Researcher: The target is a response regulator from Pseudomonadota, possibly just one domain of it.

Target sequence: MSNRPVVLVVEDDVLVRVVTTEILEENGYAPLVASSADEGLVTLVNRPEVEVVVTDVILPGTLDGLGFVSEIRKRWPHKAVVVTSGRAPEMAAANAPNTVFLQKPFDQKALVAALSQAQTV

Starting minibinder: SDEEIEELLKKIRELIKQLERVIERKERRGRRGDDDDEEEIERMKELLKKAKKKVERLIELRGSAGSRELRRVMLEVRIVMFQIRYQIERAAQ

Predicted complex (target, then binder):
Amino acid sequence: MSNRPVVLVVEDDVLVRVVTTEILEENGYAPLVASSADEGLVTLVNRPEVEVVVTDVILPGTLDGLGFVSEIRKRWPHKAVVVTSGRAPEMAAANAPNTVFLQKPFDQKALVAALSQAQTV
Amino acid sequence: SDEEIEELLKKIRELIKQLERVIERKERRGRRGDDDDEEEIERMKELLKKAKKKVERLIELRGSAGSRELRRVMLEVRIVMFQIRYQIERAAQ
Repeated sequence: MSNRPVVLVVEDDVLVRVVTTEILEENGYAPLVASSADEGLVTLVNRPEVEVVVTDVILPGTLDGLGFVSEIRKRWPHKAVVVTSGRAPEMAAANAPNTVFLQKPFDQKALVAALSQAQTV
Repeated sequence: SDEEIEELLKKIRELIKQLERVIERKERRGRRGDDDDEEEIERMKELLKKAKKKVERLIELRGSAGSRELRRVMLEVRIVMFQIRYQIERAAQ
């Protein structure tokens, strides 16, 4: 089976989700997808091999992206998180260890750099 | 698939047209000498040029379905589409 690092992508926008997963596949990662924070939490419980979460800060549902990050930090403090945002002020709101901000729109180089940064420490 | 390539071409061409209209509106509205508007317009024009190049490359590769290079160019087109969409959204305020 694949020994590639598993990354959970939490993103409700179809184009952004496809771009993100295709970049991950091209760069040696194995992506899993969720379209809401609630679905993402279920995936994290069921798939403990997830090493990194890439999540939008704005997500539909009962739990928004910052609330989702807070839950990840609480329940899985060792997992790395990349938080994507279209607005710079929202990027300052999720200040935590193993958490890196990535402004949208991003390209392949920026996403890979953010993943490396988040996993360092 | 040929169908996936044609759908992608349709979508990026539409986004290119939308970006062209945004650039035209900003050039008419902007005061000359406003560095923020001029820099933003230049970024949009560079993105437009990049998008048109990617469209040309994708058309060249249409007959090589399944190739690694075709897959790479399709991803590059999607990234440019993502970038164009954000530029259009920003310009709309």

Where is the site?

Modeller: It spans the target's helical residues L15, V16, V18, V19, E22, I23, E26 and Q108, and loop residues D13, G86 and K104 through D107. The binder meets it with helix 3. All structures and binding effects here are computed, not observed. Each variant is compared with the template, the best design so far.

Researcher: What about R to F at position 78, F to L at 82 and R to M at 85?

Modeller: Binder R78 touches target V18 and forms a salt bridge with E22, while R85 pairs with D13 and touches L15. F82 rests against target V16, V19 and K104 through F106. Predicted binding is far weaker, with no reliable pose. Losing both salt bridges while shrinking a central side chain probably costs too much.

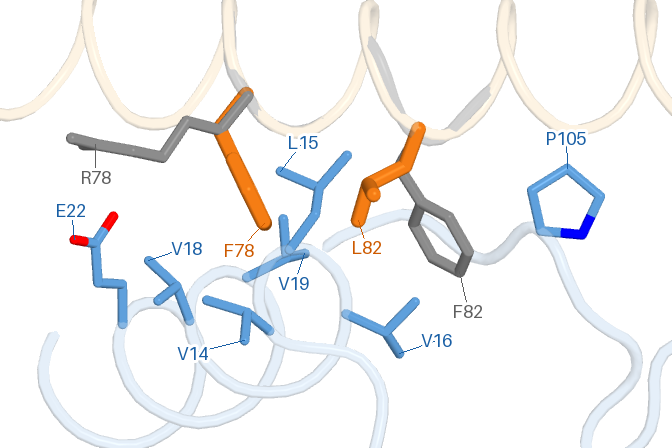
Binder mutations at 78 and 82 overlaid on the template's pose near target V19, E22 and P105, with old side chains gray, new ones orange and target residues blue. In every panel, a dashed line is a polar contact in that particular model; some don't hold up in repeat predictions, and the text doesn't count them.

Researcher: And L to V at 75, I to V at 79 and Y to F at 86?

Modeller: Binder L75 contacts target E22 and I23, I79 contacts I23 and D107, and Y86 touches P105 and hydrogen-bonds to K104. The variant scores below the template. V75 only grazes the target, V79 loses I23, and F86 meets target G86 and P105. Binder R71 gains a salt bridge to E26, but the shorter valines likely leave I23 poorly covered.

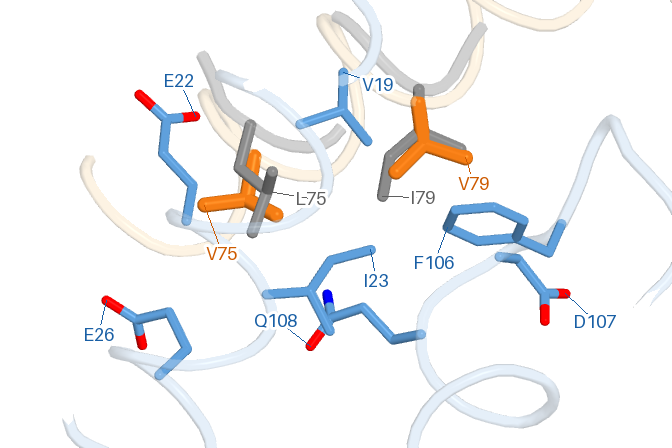
Valines at binder 75 and 79 near target E22, I23 and D107.

Researcher: What of L to G at 75 with Y to Q at 86?

Modeller: These residues cover opposite ends of the site, target E22 and I23, and K104 and P105. The predicted loss is large, and no dependable pose emerges. Both ends presumably lose packing, and glycine also tends to destabilize helices.

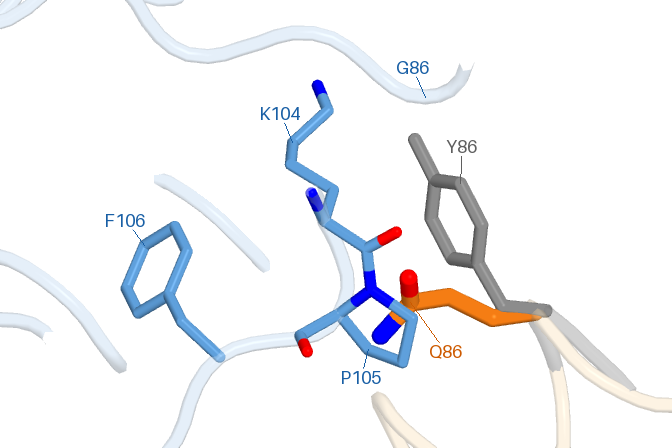
Y to Q at binder 86, overlaid on the template's pose near target K104 and P105.

Researcher: Suppose I to F at 79 and Q to W at 83?

Modeller: I79 touches target I23 and D107, and Q83 touches P105. The pair is computed to be strongly unfavorable. The binder shifts: F79 reaches V19, and W83 spreads over V16, V19 and the loop, hydrogen-bonding to the F106 backbone. Binder L75 loses E22 and I23, so the added bulk seems to displace existing packing.

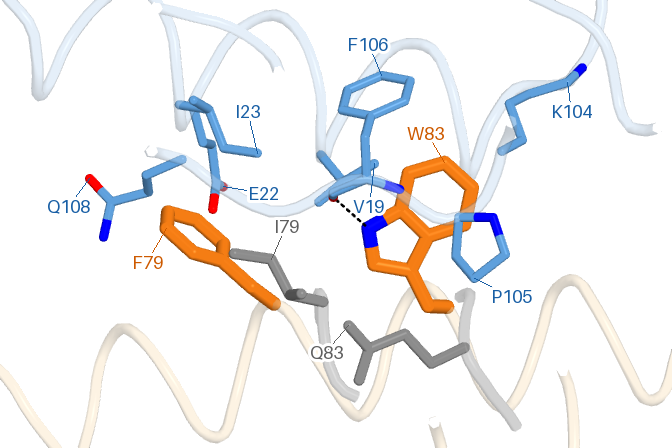
Binder F79 and W83 near target V19, I23 and F106.

Researcher: How about L to I at 75 and R to K at both 78 and 85?

Modeller: L75 lies against target E22 and I23, and the arginines pair with E22 and D13. Predicted binding is essentially unchanged, so the template stays. I75 trades I23 for E26, and K85 loses L15. Both salt bridges survive, suggesting that lysine can supply the charge.

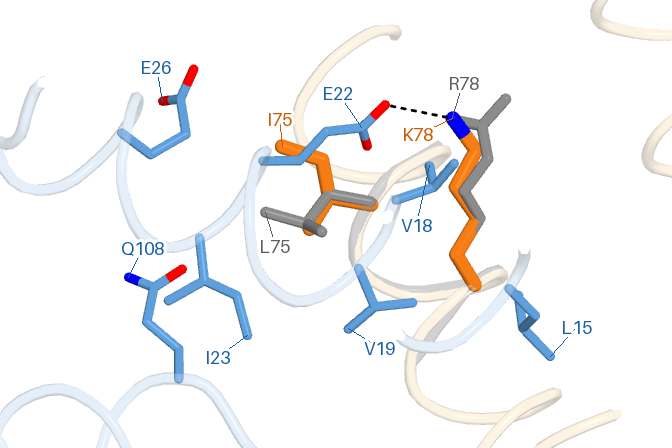
Binder I75 and K78 near target V18, E22 and E26.

Researcher: And R to K at 72 with V to K at 80?

Modeller: Neither old residue touches the target consistently. This variant scores above the template and replaces it. K72 just brushes target E26 and K80 makes no lasting contact, so the contacts don't explain the gain.

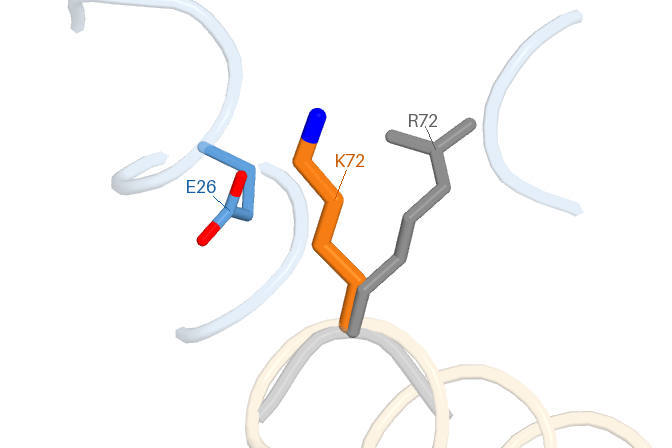
R to K at binder 72 near target E26.

Researcher: What about I to E at 59, R to K at 78 and Y to F at 86?

Modeller: I59, in helix 2, has no stable target contact. R78 touches target V18 and pairs with E22, while Y86 now rests on K104 and P105 without a hydrogen bond. The result is a predicted gain, and all three mutations carry forward. K78 gives up V18 but keeps its salt bridge, F86 adds target G86, and binder F82 adds L15. Packing may improve, though no single mutation can be credited.

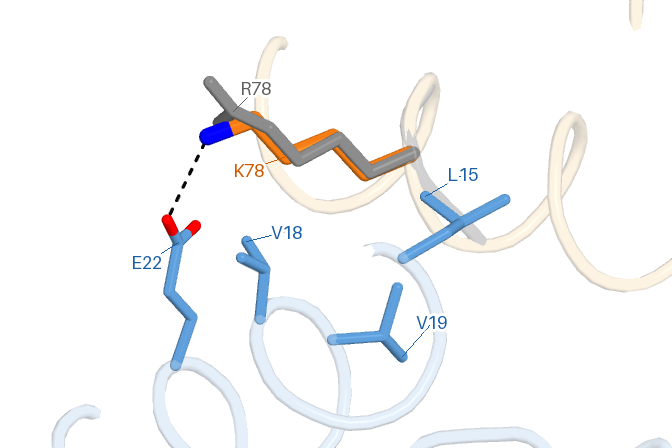
R to K at binder 78 near target V18 and E22.

Researcher: Consider A to P at 65, R to Q at 85 and Q to Y at 87.

Modeller: Of these, only R85 steadily engages the target, at D13 and L15. Predicted binding is weaker. Q85 scarcely reaches either, binder M81 loses L15, and binder E89 sits near the like-charged D13. Loop residue P65 makes no steady contact. Y87 gains target P105 and Q83 hydrogen-bonds to the F106 backbone, but the lost salt bridge likely outweighs both.

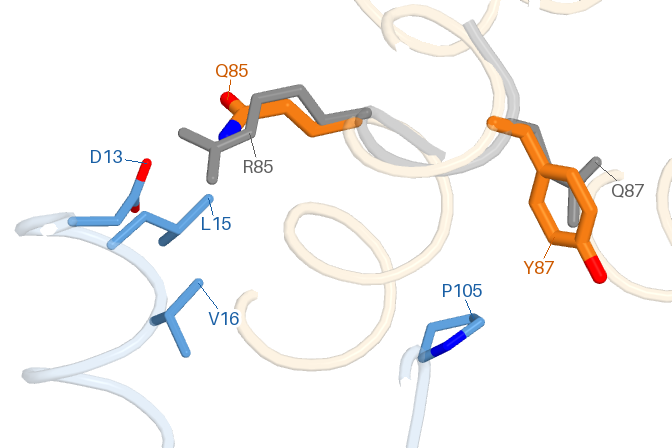
Binder Q85 and Y87 near target D13, L15 and P105.

Researcher: What happens with M to D at 81 and Q to E at 83?

Modeller: M81 contacts target L15, and Q83 contacts P105. The variant scores far below the template. E83 keeps P105, but D81 hardly touches L15. Aspartate is a poor partner for leucine, and added negative charge may be unwelcome at a site containing D13 and D107.

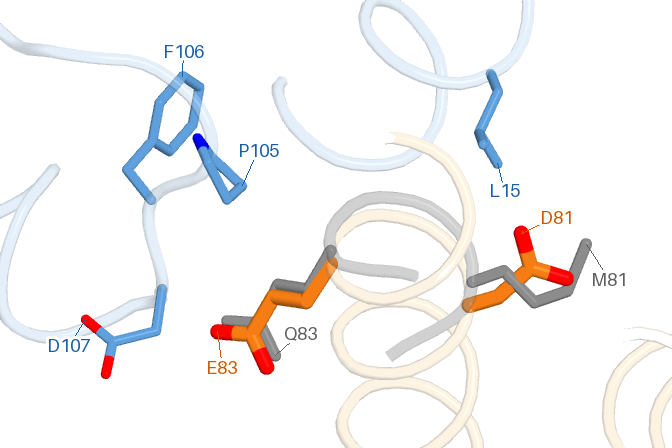
Binder D81 and E83 near target L15, P105 and D107.

Researcher: And L to M at 75, K to D at 78 and Q to R at 83?

Modeller: L75 now covers target E22, I23 and E26, K78 pairs with E22, and Q83 touches P105. The set is computed to be highly unfavorable, with no trustworthy pose. One likely cause is that D78 turns attraction to E22 into repulsion.

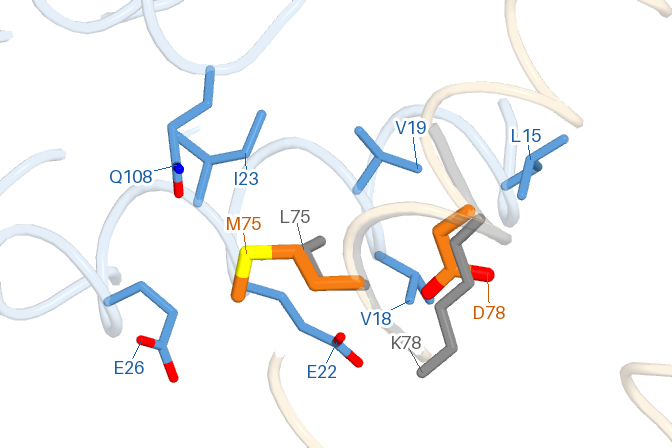
Binder M75 and D78 overlaid on the template's pose near target E22, I23 and E26.

Researcher: How about I to V at 5 and Q to M at 83?

Modeller: I5, in helix 1, has no regular target contact, and Q83 touches target P105. The variant scores about level with the template, which stays. M83 keeps P105 and adds D107, while binder L75 loses E26. Glutamine's amide appears dispensable here.

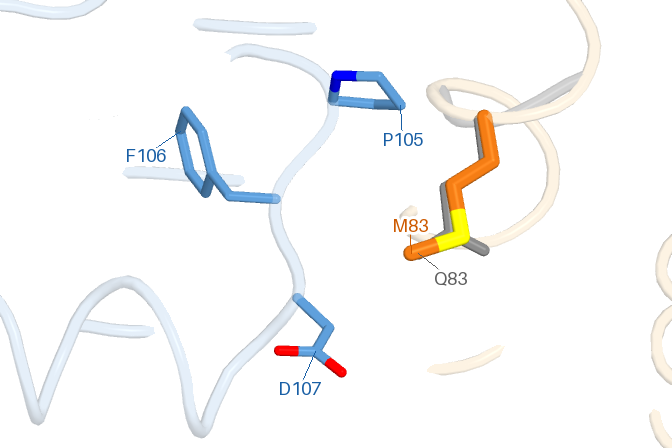
Q to M at binder 83 near target P105 and D107.

Researcher: Take L to I at 75, F to A at 82 and Q to N at 83.

Modeller: L75 covers target E22, I23 and E26, and Q83 touches P105. F82 spans L15, V16, V19 and K104 through F106. Predicted binding is much weaker. I75 loses I23 and N83 keeps P105, but A82 retains only L15. Since I75 was tolerated earlier, the missing ring is the main suspect.

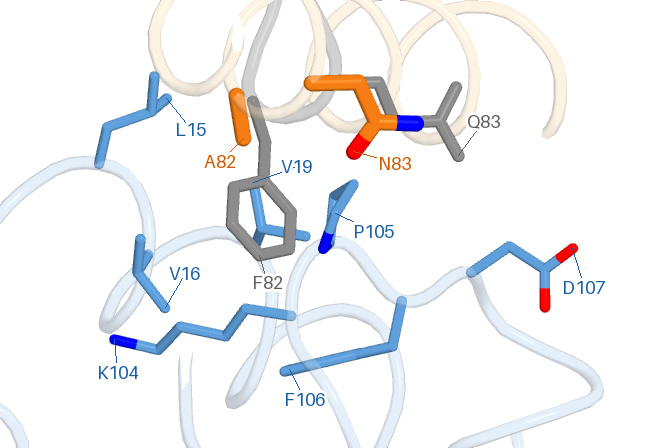
Binder A82 and N83 near target L15, V19 and P105.

Researcher: What of L to T at 75, F to S at 82 and F to Q at 86?

Modeller: L75 sits by target I23, F82 fills the site's center, and F86 covers target G86, K104 and P105. A large loss is predicted. The binder shifts, T75 just skims E26, S82 holds only V19, and binder K78 loses its packing against E22. Q86 moves toward V16 and hydrogen-bonds to the F106 backbone, which apparently cannot replace the nonpolar packing.

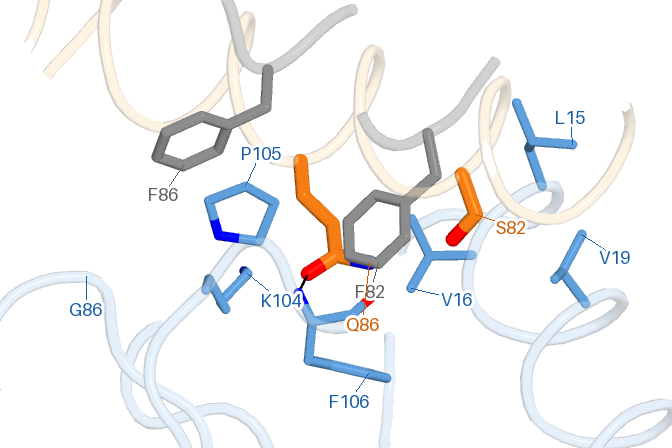
Binder S82 and Q86 near target V16, V19 and F106.

Researcher: And F to E at 82, R to Y at 85 and F to Y at 86?

Modeller: F82 lies between target V19 and the loop, R85 pairs with D13, and F86 rests on P105. This scores far below the template, and the pose is uncertain. Tyrosine served at 86 in the starting design, so the likelier problems are a charge in the nonpolar center and the missing salt bridge.

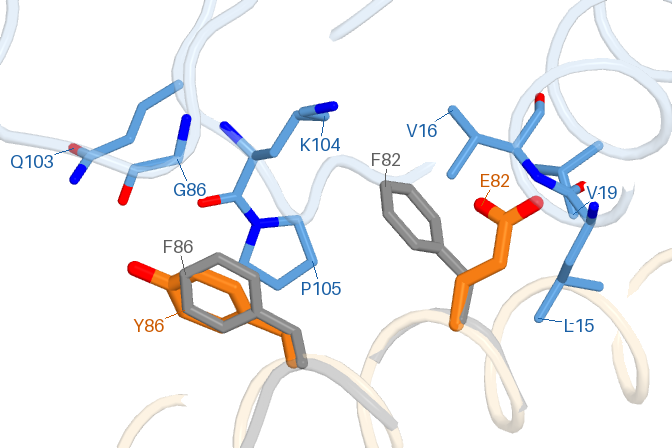
Binder E82 and Y86 overlaid on the template's pose near target V19, K104 and P105.

Researcher: What about L to K at 75, Q to N at 83 and F to L at 86?

Modeller: L75 covers target E22, I23 and E26, while Q83 and F86 share P105. Predicted binding falls sharply, leaving no credible pose. Lysine might suit the glutamates but probably covers I23 poorly, and leucine lacks a flat ring to lay against proline.

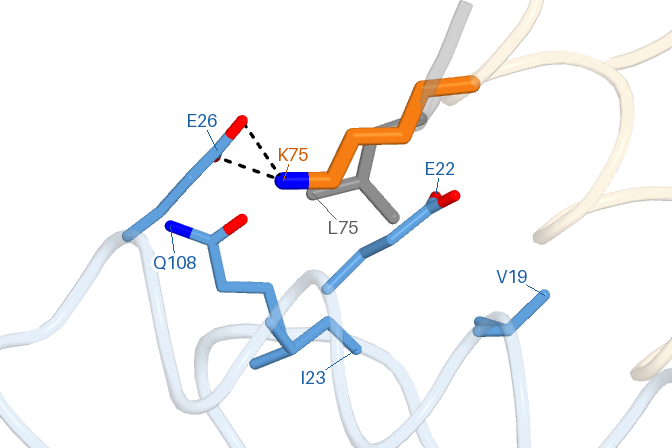
L to K at binder 75 near target E22, I23 and E26.

Researcher: And E to R at 46 with E to K at 56?

Modeller: Both lie in helix 2, without steady target contact. The variant scores about the same as the template, which stays. The new residues don't engage the target either, probably explaining why these charge reversals matter little.

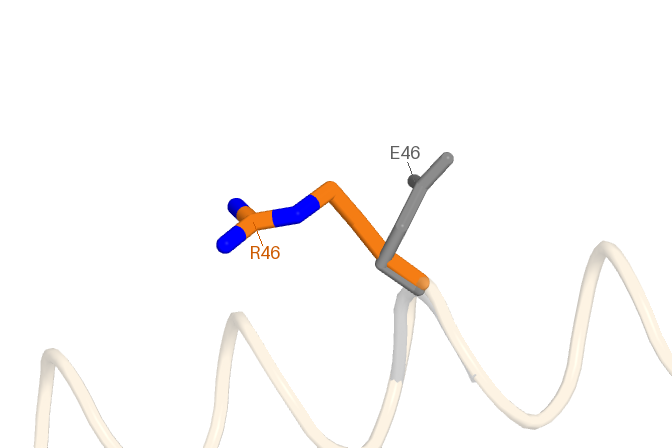
E to R at binder 46, with no target residue close enough to draw.

Researcher: Which design is best overall?

Modeller: The one carrying I to E at 59, R to K at 72 and 78, V to K at 80 and Y to F at 86. It scores above the start, with a confidently predicted interface.

Final sequence: SDEEIEELLKKIRELIKQLERVIERKERRGRRGDDDDEEEIERMKELLKKAKKKVERLEELRGSAGSRELRKVMLEVKIKMFQIRFQIERAAQ

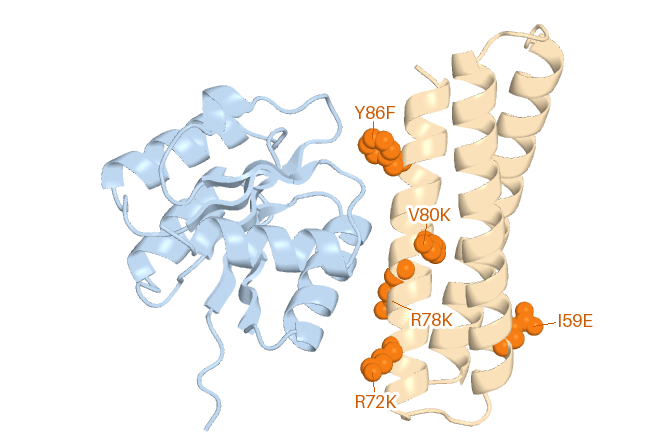
The final complex, with the target pale blue, the binder pale orange and side chains that differ from the start as orange spheres.

Researcher: What does this target want from a binder?

Modeller: The predictions favor a nonpolar helix face flanked by positive charges, though the mutations came in groups, so individual roles are inferred. Binder F82 fills the center between target L15, V16, V19 and the K104 to F106 loop. An aromatic ring suits 86, against P105. L75 and I79 cover target I23, with isoleucine tolerated at 75, and M81 covers L15. Lysine or arginine at 78 and 85 pairs with target E22 and D13, and 83 accepts glutamine or methionine.

The predictions argue against small or polar residues at 75 and 82, losing the ring at 86 or either salt bridge, acids at 78 and 81 through 83, and bulky rings at 79 and 83 together.